# Fitting an antibody to a LicD family protein

How does an antibody hold a surface made largely of loops, where aromatic rings and prolines lie among charged side chains? This site on a bacterial LicD family protein poses that problem: covering its oily groups is favorable, but any polar group buried along with them needs a partner to replace the water it loses.

The target sequence: MIPELIEIARSPWPILPAGIHRADFAAVERRFASNKKRRELFGGLIEASRILNRAGCQHLFLDGSFVTKKPIPNDYDVCWDPHGVDRQLMDPVFFDFRNNRAAQKERFGGEFFPSTSQASPFGPSFLEFFQIEKSSGKQKGIIKVQLDADSLLS

The starting antibody Fv: VH: QVQLVQSGAEVKKPGSSVKVSCKASGYTFTSYGISWVRQAPGQGLEYLGYIGIKPIMKNYNDKFKGRVTITADKSTSTAYMELSSLRSEDTAVYYCARTLNYGFGLAIDVWGQGTMVTVSS VL: DVVMTQSPLSLPVTLGQPASISCRSSQSSVDSNGKPNLYWFQQRPGQSPRRLIYKVSNRDSGVPDRFSGSGSGTDFTLKISRVEAEDVGVYYCMQSDIFSITFGQGTKLEIK

Here is the predicted structure of the unmutated complex.
Amino acid sequence: MIPELIEIARSPWPILPAGIHRADFAAVERRFASNKKRRELFGGLIEASRILNRAGCQHLFLDGSFVTKKPIPNDYDVCWDPHGVDRQLMDPVFFDFRNNRAAQKERFGGEFFPSTSQASPFGPSFLEFFQIEKSSGKQKGIIKVQLDADSLLS
Amino acid sequence: QVQLVQSGAEVKKPGSSVKVSCKASGYTFTSYGISWVRQAPGQGLEYLGYIGIKPIMKNYNDKFKGRVTITADKSTSTAYMELSSLRSEDTAVYYCARTLNYGFGLAIDVWGQGTMVTVSS
Amino acid sequence: DVVMTQSPLSLPVTLGQPASISCRSSQSSVDSNGKPNLYWFQQRPGQSPRRLIYKVSNRDSGVPDRFSGSGSGTDFTLKISRVEAEDVGVYYCMQSDIFSITFGQGTKLEIK
């Protein structure tokens, strides 16, 4: 269940409250795919998620301005779980981080990070990093989607 | 300073298993993972697998078809590699290596002294 | 499967002369800053490997500045500007992603 977004001082938009919130893509669509730009981003997210799931990815974590009240988000951020993933089945675009992940944004409209890799030397993992609200330094929420048997990925 | 100290040499019969230990010191054990790499006599380096400690993440080279098991014990700062169903071609020096999972790649920086495993009938 | 190909596999060199080792990857791998995940290791006779170069061109601490790395995409080079007796050994390139590590076959450097 995706909770109501909350206001945080210095954040320009309401955001998810702290925690890992489980939802399926149907719930994500109902809550966040409310206008033309957001539906385009959601379409790319679904396409990328199908490819990741075929490679063995069992779940991912959705973040970025897409899961905020920002009216026209530019993109979304995904932390995908590398556990169980078959390297031979992975699309190389998910490893292409050149030019601030330009190839990923062009193809899917979002940016993709392995949840378990460190975001910087001796720093947090990407999953931890994306749970920190940049303007306040406080914890924020992230959405976990289980990909196996999700109704929109079939 | 940073050290990876491995268990001693082993002589094994075909079909048995071997478990090599790698004790880490001089750094925060949970901040890095451990890779295992082997080198048959006169041959190059061959990757076996990797274990990340925090968070836990394991990867294995598919060539070994589930014969390799890599584990770690945080309380003793020790990683282990077990290779089962040993064959004569598994005769090699087995290295553990400290590995940073950063920048979307696995970066080896420090190696253990190696453990000779001899498989003979 | 990523394949790393080194050439030459055997490299006899006269003391004081330069040496160059090539490494080609079948598949590109880059980090978040666009830097290739490409590393060079030296293995002296009877010893464990030692890292020389990380991320294509960065020398590790204590590595002499006669060693340099270069390259981009899938083609990389390790150069030794003036070979010394202590440089005898086998040199390996390595590429990785978050799932796997692949080594080149090795280049054995010997003094003529």

Every structure and binding outcome here is computed, with no measurement behind it. Binder residues are marked HC for heavy chain or LC for light chain and numbered sequentially along each; unmarked residues belong to the target. Each mutant is built from the best design so far, the template, and compared with it.

## LC Q27D

LC Gln27, in CDR-L1, just grazes the target's Arg87. With aspartate there, does binding go up, go down or stay flat?

Flat, in the prediction, so the template stands. LC Asp27 forms a salt bridge with Arg87, but the cost of stripping water from the charges may cancel the gain.

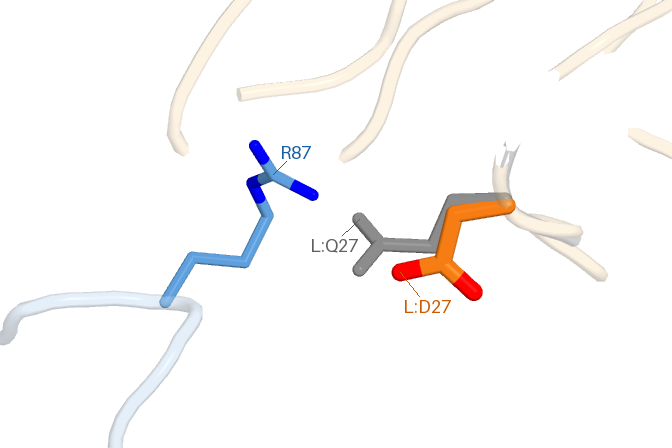
LC Q27D beside Arg87, with the old binder laid onto the new pose, the old side chain gray, the new one orange and the target blue. The close-ups each come from a single predicted structure, whose polar contacts are dashed; the text goes by what most predictions agree on, which may be fewer bonds.

## HC Y102K

HC Tyr102, in CDR-H3, lies against Ala119, Ser120 and Pro121. Is the lysine mutant a stronger or weaker binder?

Far weaker, as modelled, and it is dropped. No reliable pose emerges, so there are no new contacts to read. A broad ring probably suits this loop better than a flexible, charged chain.

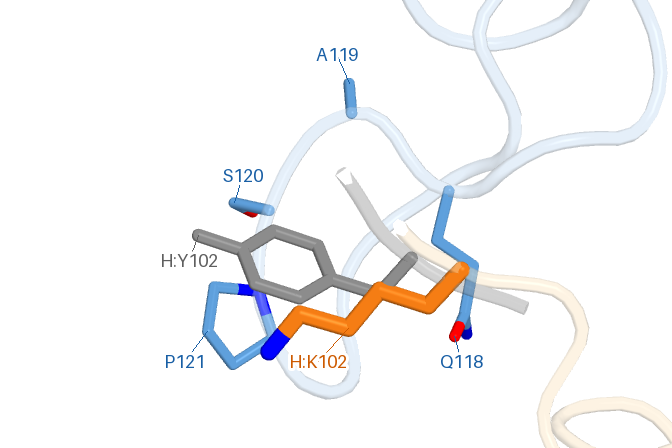
HC Y102K with target residues Gln118, Ala119, Ser120 and Pro121.

## HC M57Y/LC D97N

HC Met57, in CDR-H2, rests on Pro82, while LC Asp97, in CDR-L3, makes a salt bridge with Arg87. How do tyrosine and asparagine in their places alter the interaction?

They leave its predicted strength about the same, and neither is kept. HC Tyr57 covers Pro82, His83 and Thr116, while LC Asn97 has no lasting contact. Added packing may offset the lost charge pair, though the two effects cannot be separated here.

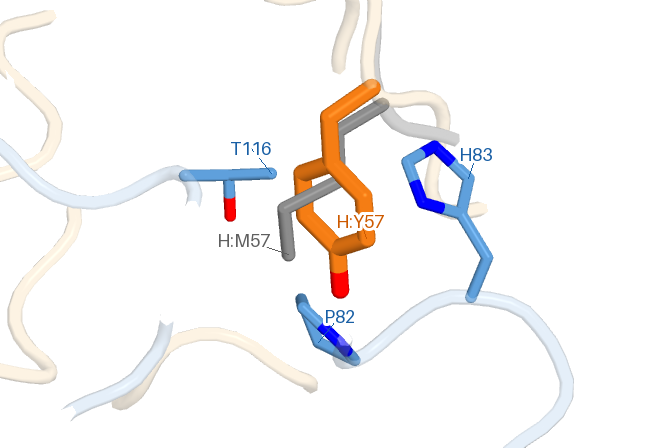
HC M57Y with target residues Pro82, His83 and Thr116.

## HC G103M/LC S32D

HC Gly103, in CDR-H3, has no regular partner, and LC Ser32, in CDR-L1, only brushes Phe97 and Arg101. What is your call on methionine and aspartate there: keep, cut or indifferent?

Cut; predicted binding worsens. HC Met103 reaches Phe126 and LC Asp32 meets Phe97. Losing glycine's flexibility could be costly, as could setting a carboxylate against an oily ring.

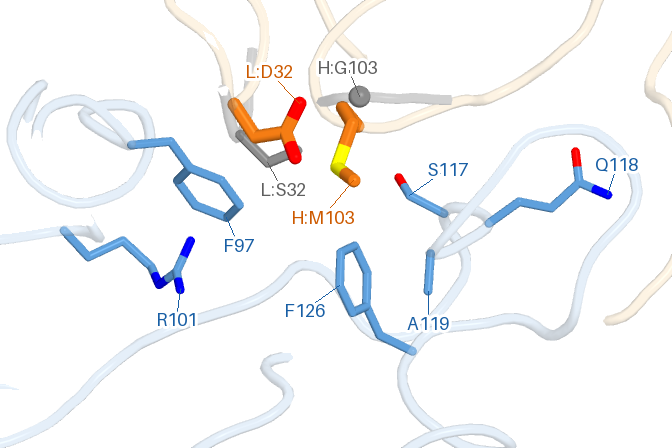
HC G103M/LC S32D among target residues including Phe97, Arg101 and Phe126.

## HC P55S

HC Pro55, in CDR-H2, sits against Thr116. Is serine predicted to strengthen or weaken binding?

It is predicted to strengthen it, and this mutant becomes the template. HC Ser55 still touches Thr116, while HC Lys54 gains a salt bridge with Glu128 and HC Met57 reaches His83. Removing proline's backbone restraint plausibly lets these neighbors settle onto the target.

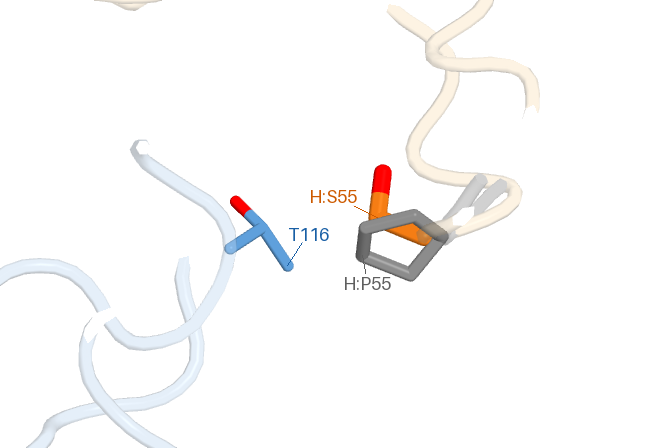
HC P55S beside the target's Thr116.

## LC F99Q

LC Phe99, in CDR-L3, nestles among Trp80, Pro82, Val85, Arg87 and Phe95. Up, down or flat after a swap to glutamine?

Predicted binding goes down, so phenylalanine stays. Of those partners, LC Gln99 retains only Phe95. The pose shifts, giving CDR-H2 some new contacts but breaking the HC Lys54 bridge to Glu128 and the HC Asn101 hydrogen bond to Ser117. A polar amide seems a poor substitute for a ring in this mostly hydrophobic cluster.

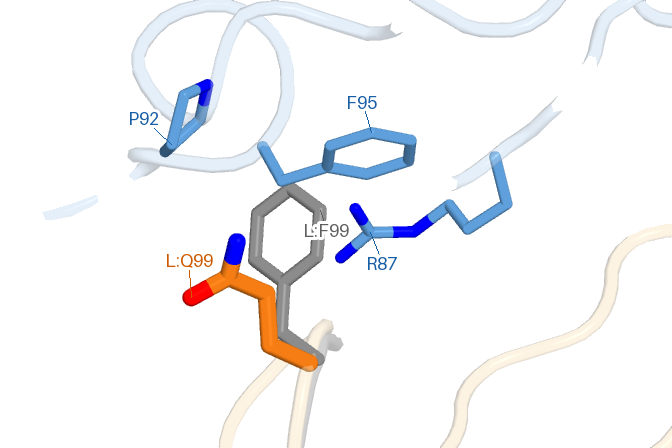
LC F99Q near Arg87, Pro92 and Phe95, with the old binder laid onto the new pose.

## LC S32P

LC Ser32 lightly touches Phe97, Asn99 and Arg101. Does proline make a stronger or weaker binder than the template?

A much weaker one, by prediction, and it is discarded. LC Pro32 presses on Phe97, but HC Met57 loses His83 and LC Phe99 loses Pro82. Proline restricts the backbone and removes its amide hydrogen, which may distort CDR-L1 and disturb the wider fit.

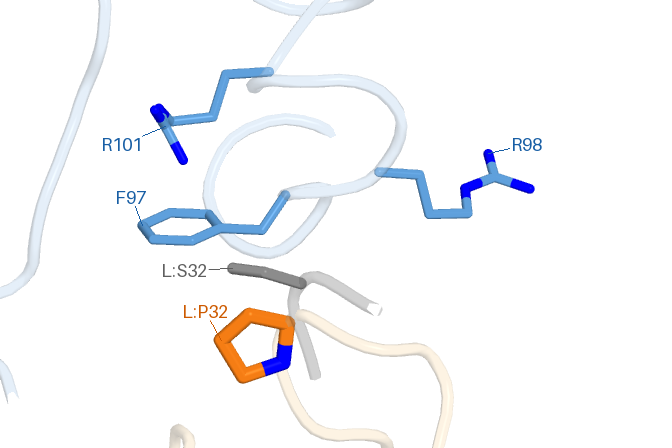
LC S32P with target residues Phe97, Arg98 and Arg101.

## HC S31R/I56D

HC Ser31, in CDR-H1, skims Gln118, and HC Ile56, in CDR-H2, skims His83. What do arginine and aspartate, respectively, do to the interaction?

The computed interaction is enhanced, and both swaps enter the template. Yet HC Arg31 only grazes Gln118 and Phe122, and HC Asp56 hardly meets His83. The contacts do not explain the gain, and neither swap can be credited alone.

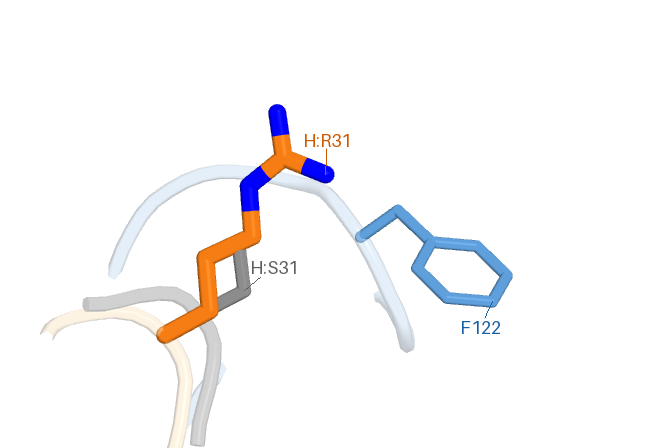
HC S31R beside the target's Phe122.

## HC R31H/LC F99V

HC Arg31 lies at the fringe of Gln118 and Phe122, while LC Phe99 occupies the cluster around Trp80 and Phe95. Histidine for the first and valine for the second: keep, cut or indifferent?

Cut; predicted binding falls sharply, and no pose can be trusted. Valine may be too short to replace the ring, which would fit the glutamine result, but histidine may share the blame.

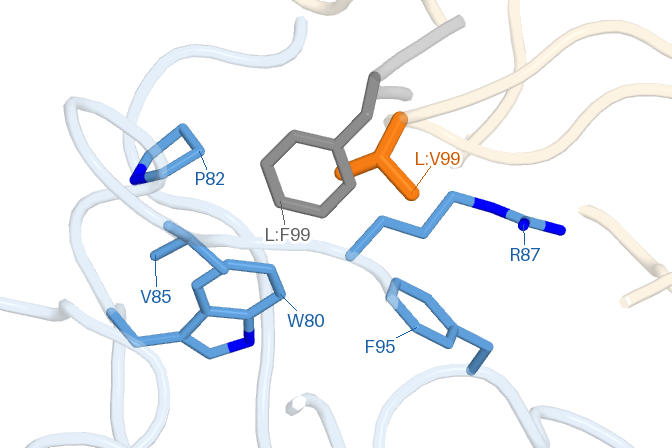
LC F99V with target residues Trp80, Pro82, Val85, Arg87 and Phe95.

## LC S32L

In this template, LC Ser32 makes glancing contact with Phe97, Arg98, Asn99 and Arg101. Should we expect leucine to strengthen or weaken binding?

It is predicted to weaken it, so serine stays. LC Leu32 lies against Phe97, Phe113 and Phe126, apparently a good chemical match. The contacts alone do not account for the loss; perhaps fitting the larger side chain strains the loop.

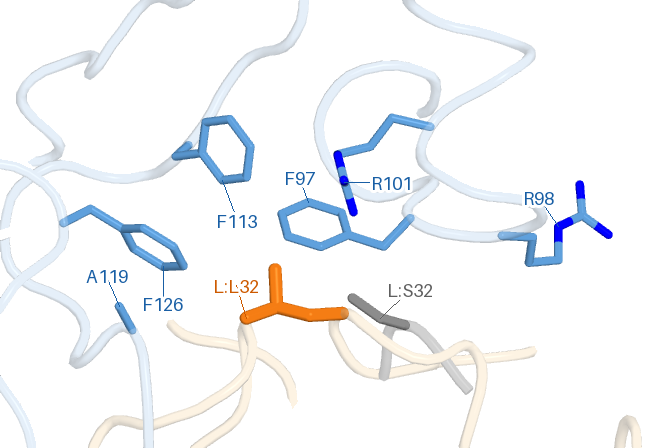
LC S32L among target residues including Phe97, Phe113 and Phe126.

## LC D97S

LC Asp97 pairs its charge with Arg87. Is binding up, down or flat with serine?

Down, as computed, and the template is unchanged. LC Ser97 finds no stable partner, and LC Asp1 loses its hydrogen bond to Gln88. The salt bridge therefore seems useful, and its earlier loss with asparagine may have been masked by the accompanying HC Tyr57.

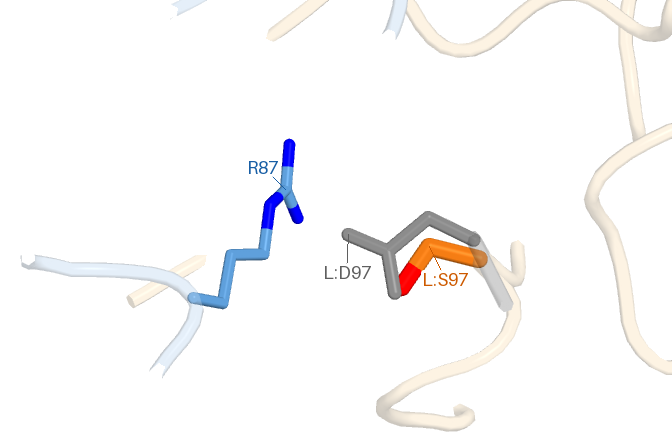
LC D97S beside the target's Arg87.

## HC F104W

HC Phe104, in CDR-H3, leans on Phe97, Pro114 and Phe126. Is the tryptophan mutant the stronger or the weaker binder?

The weaker, in the prediction, and it is set aside. HC Trp104 leaves Phe126 and spreads across Trp80, Phe94, Phe95, Phe97, Phe113 and Pro114. Despite that reach, its bulk may keep CDR-H3 from lying in its most favorable position.

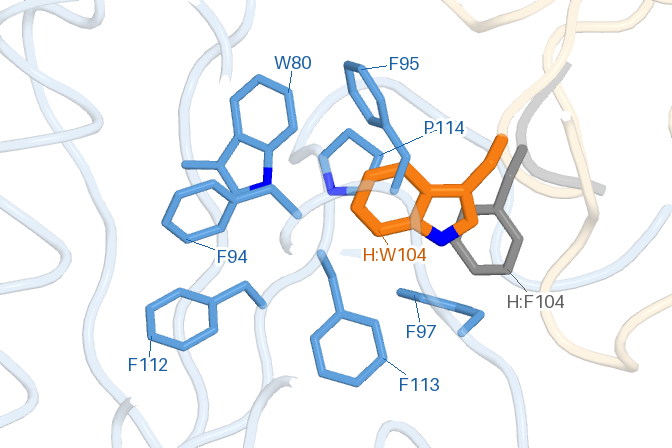
HC F104W among target residues including Trp80, Phe95, Phe97 and Pro114.

## HC M57T/LC S32M

HC Met57 now covers Pro82, His83 and Thr116, while LC Ser32 skirts the loop from Phe97 to Arg101. How does the interaction change with threonine at the first and methionine at the second?

It is predicted to be greatly diminished, and neither swap is kept. HC Thr57 scarcely reaches Thr116, while LC Met32 meets Phe97 and Phe126. Lost CDR-H2 packing and crowding in CDR-L1 could both contribute.

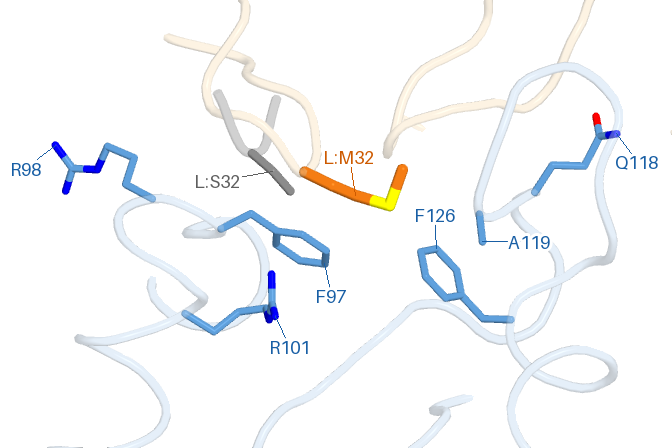
LC S32M among target residues including Phe97, Arg101 and Phe126.

## LC S32V

LC Ser32 still sits loosely beside Phe97, Arg98, Asn99 and Arg101. Keep, cut or indifferent for valine?

Indifferent; predicted binding is flat, and the template keeps serine. LC Val32 touches the same phenylalanines as leucine and makes a backbone hydrogen bond with Arg101, while HC Phe104 trades Phe126 for Trp80 and Phe95. Compact valine may simply be easier to accommodate than leucine.

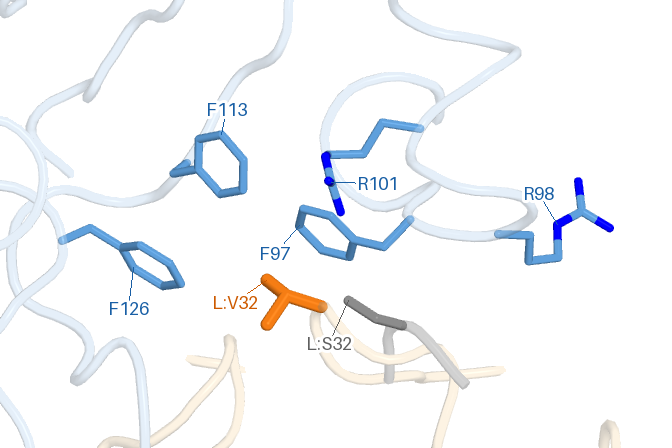
LC S32V with target residues Phe97, Arg98, Arg101, Phe113 and Phe126.

## HC F104G

HC Phe104 holds its ring against Phe97, Pro114 and Phe126. Is a swap to glycine predicted to strengthen or weaken binding?

It is predicted to strengthen it, and the mutant becomes the template. HC Tyr102, HC Gly103 and HC Gly104 all gain backbone hydrogen bonds with Ser117, and HC Leu100 meets Pro121, although HC Tyr102 loses Gln118 and LC Ile98 loses Trp80. Glycine ranks above phenylalanine here, and phenylalanine above tryptophan, suggesting that less bulk and more flexibility let the backbone approach its polar partners.

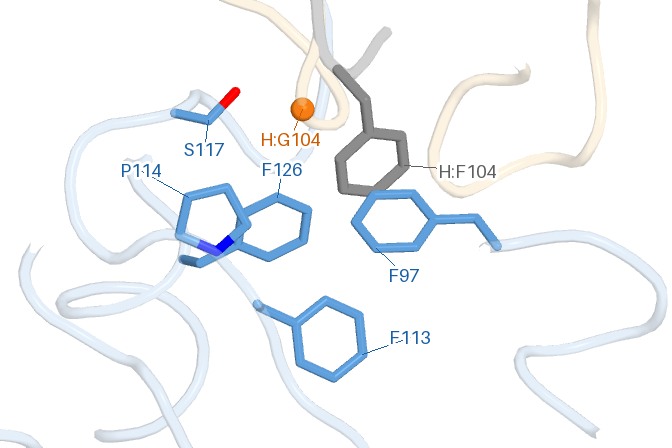
HC F104G with target residues Phe97, Phe113, Pro114, Ser117 and Phe126.

## HC S31R/P55S/I56D/F104G

The best design of the series carries these heavy-chain swaps with the starting light chain, and it is predicted to bind far better than the start.

Its sequence: VH: QVQLVQSGAEVKKPGSSVKVSCKASGYTFTRYGISWVRQAPGQGLEYLGYIGIKSDMKNYNDKFKGRVTITADKSTSTAYMELSSLRSEDTAVYYCARTLNYGGGLAIDVWGQGTMVTVSS VL: DVVMTQSPLSLPVTLGQPASISCRSSQSSVDSNGKPNLYWFQQRPGQSPRRLIYKVSNRDSGVPDRFSGSGSGTDFTLKISRVEAEDVGVYYCMQSDIFSITFGQGTKLEIK

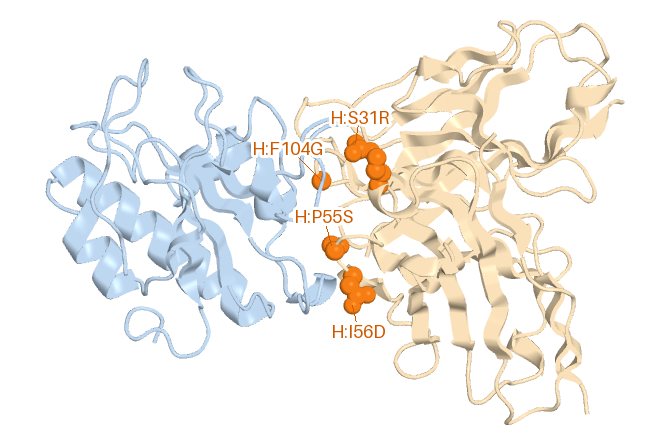
The whole complex, with the target pale blue, the binder pale orange and the side chains that differ from the start as orange spheres.

So what does this target want from a binder? The predictions favor a CDR-H3 that hydrogen-bonds closely to Ser117 and Gln118, largely through its backbone, with HC Asn101 and glycines at HC 103 and HC 104. They favor aromatic rings at HC Tyr102, along Ala119 to Pro121, and at LC Phe99, in the cluster around Trp80 and Phe95.

Around that core, they favor an acid at LC 97 facing Arg87, and serine over proline at HC 55, with HC Lys54 reaching Glu128. A sizable side chain at HC 57 appears to suit Pro82 and His83, though that position changes only in paired swaps. HC Arg31 and HC Asp56 are supported only as a pair.

The predictions argue against lysine at HC 102, glutamine at LC 99, a large ring at HC 104, and proline or leucine at LC 32, where a compact serine or valine serves better. On this surface, reaching more of the target's aromatic rings does not by itself improve predicted binding.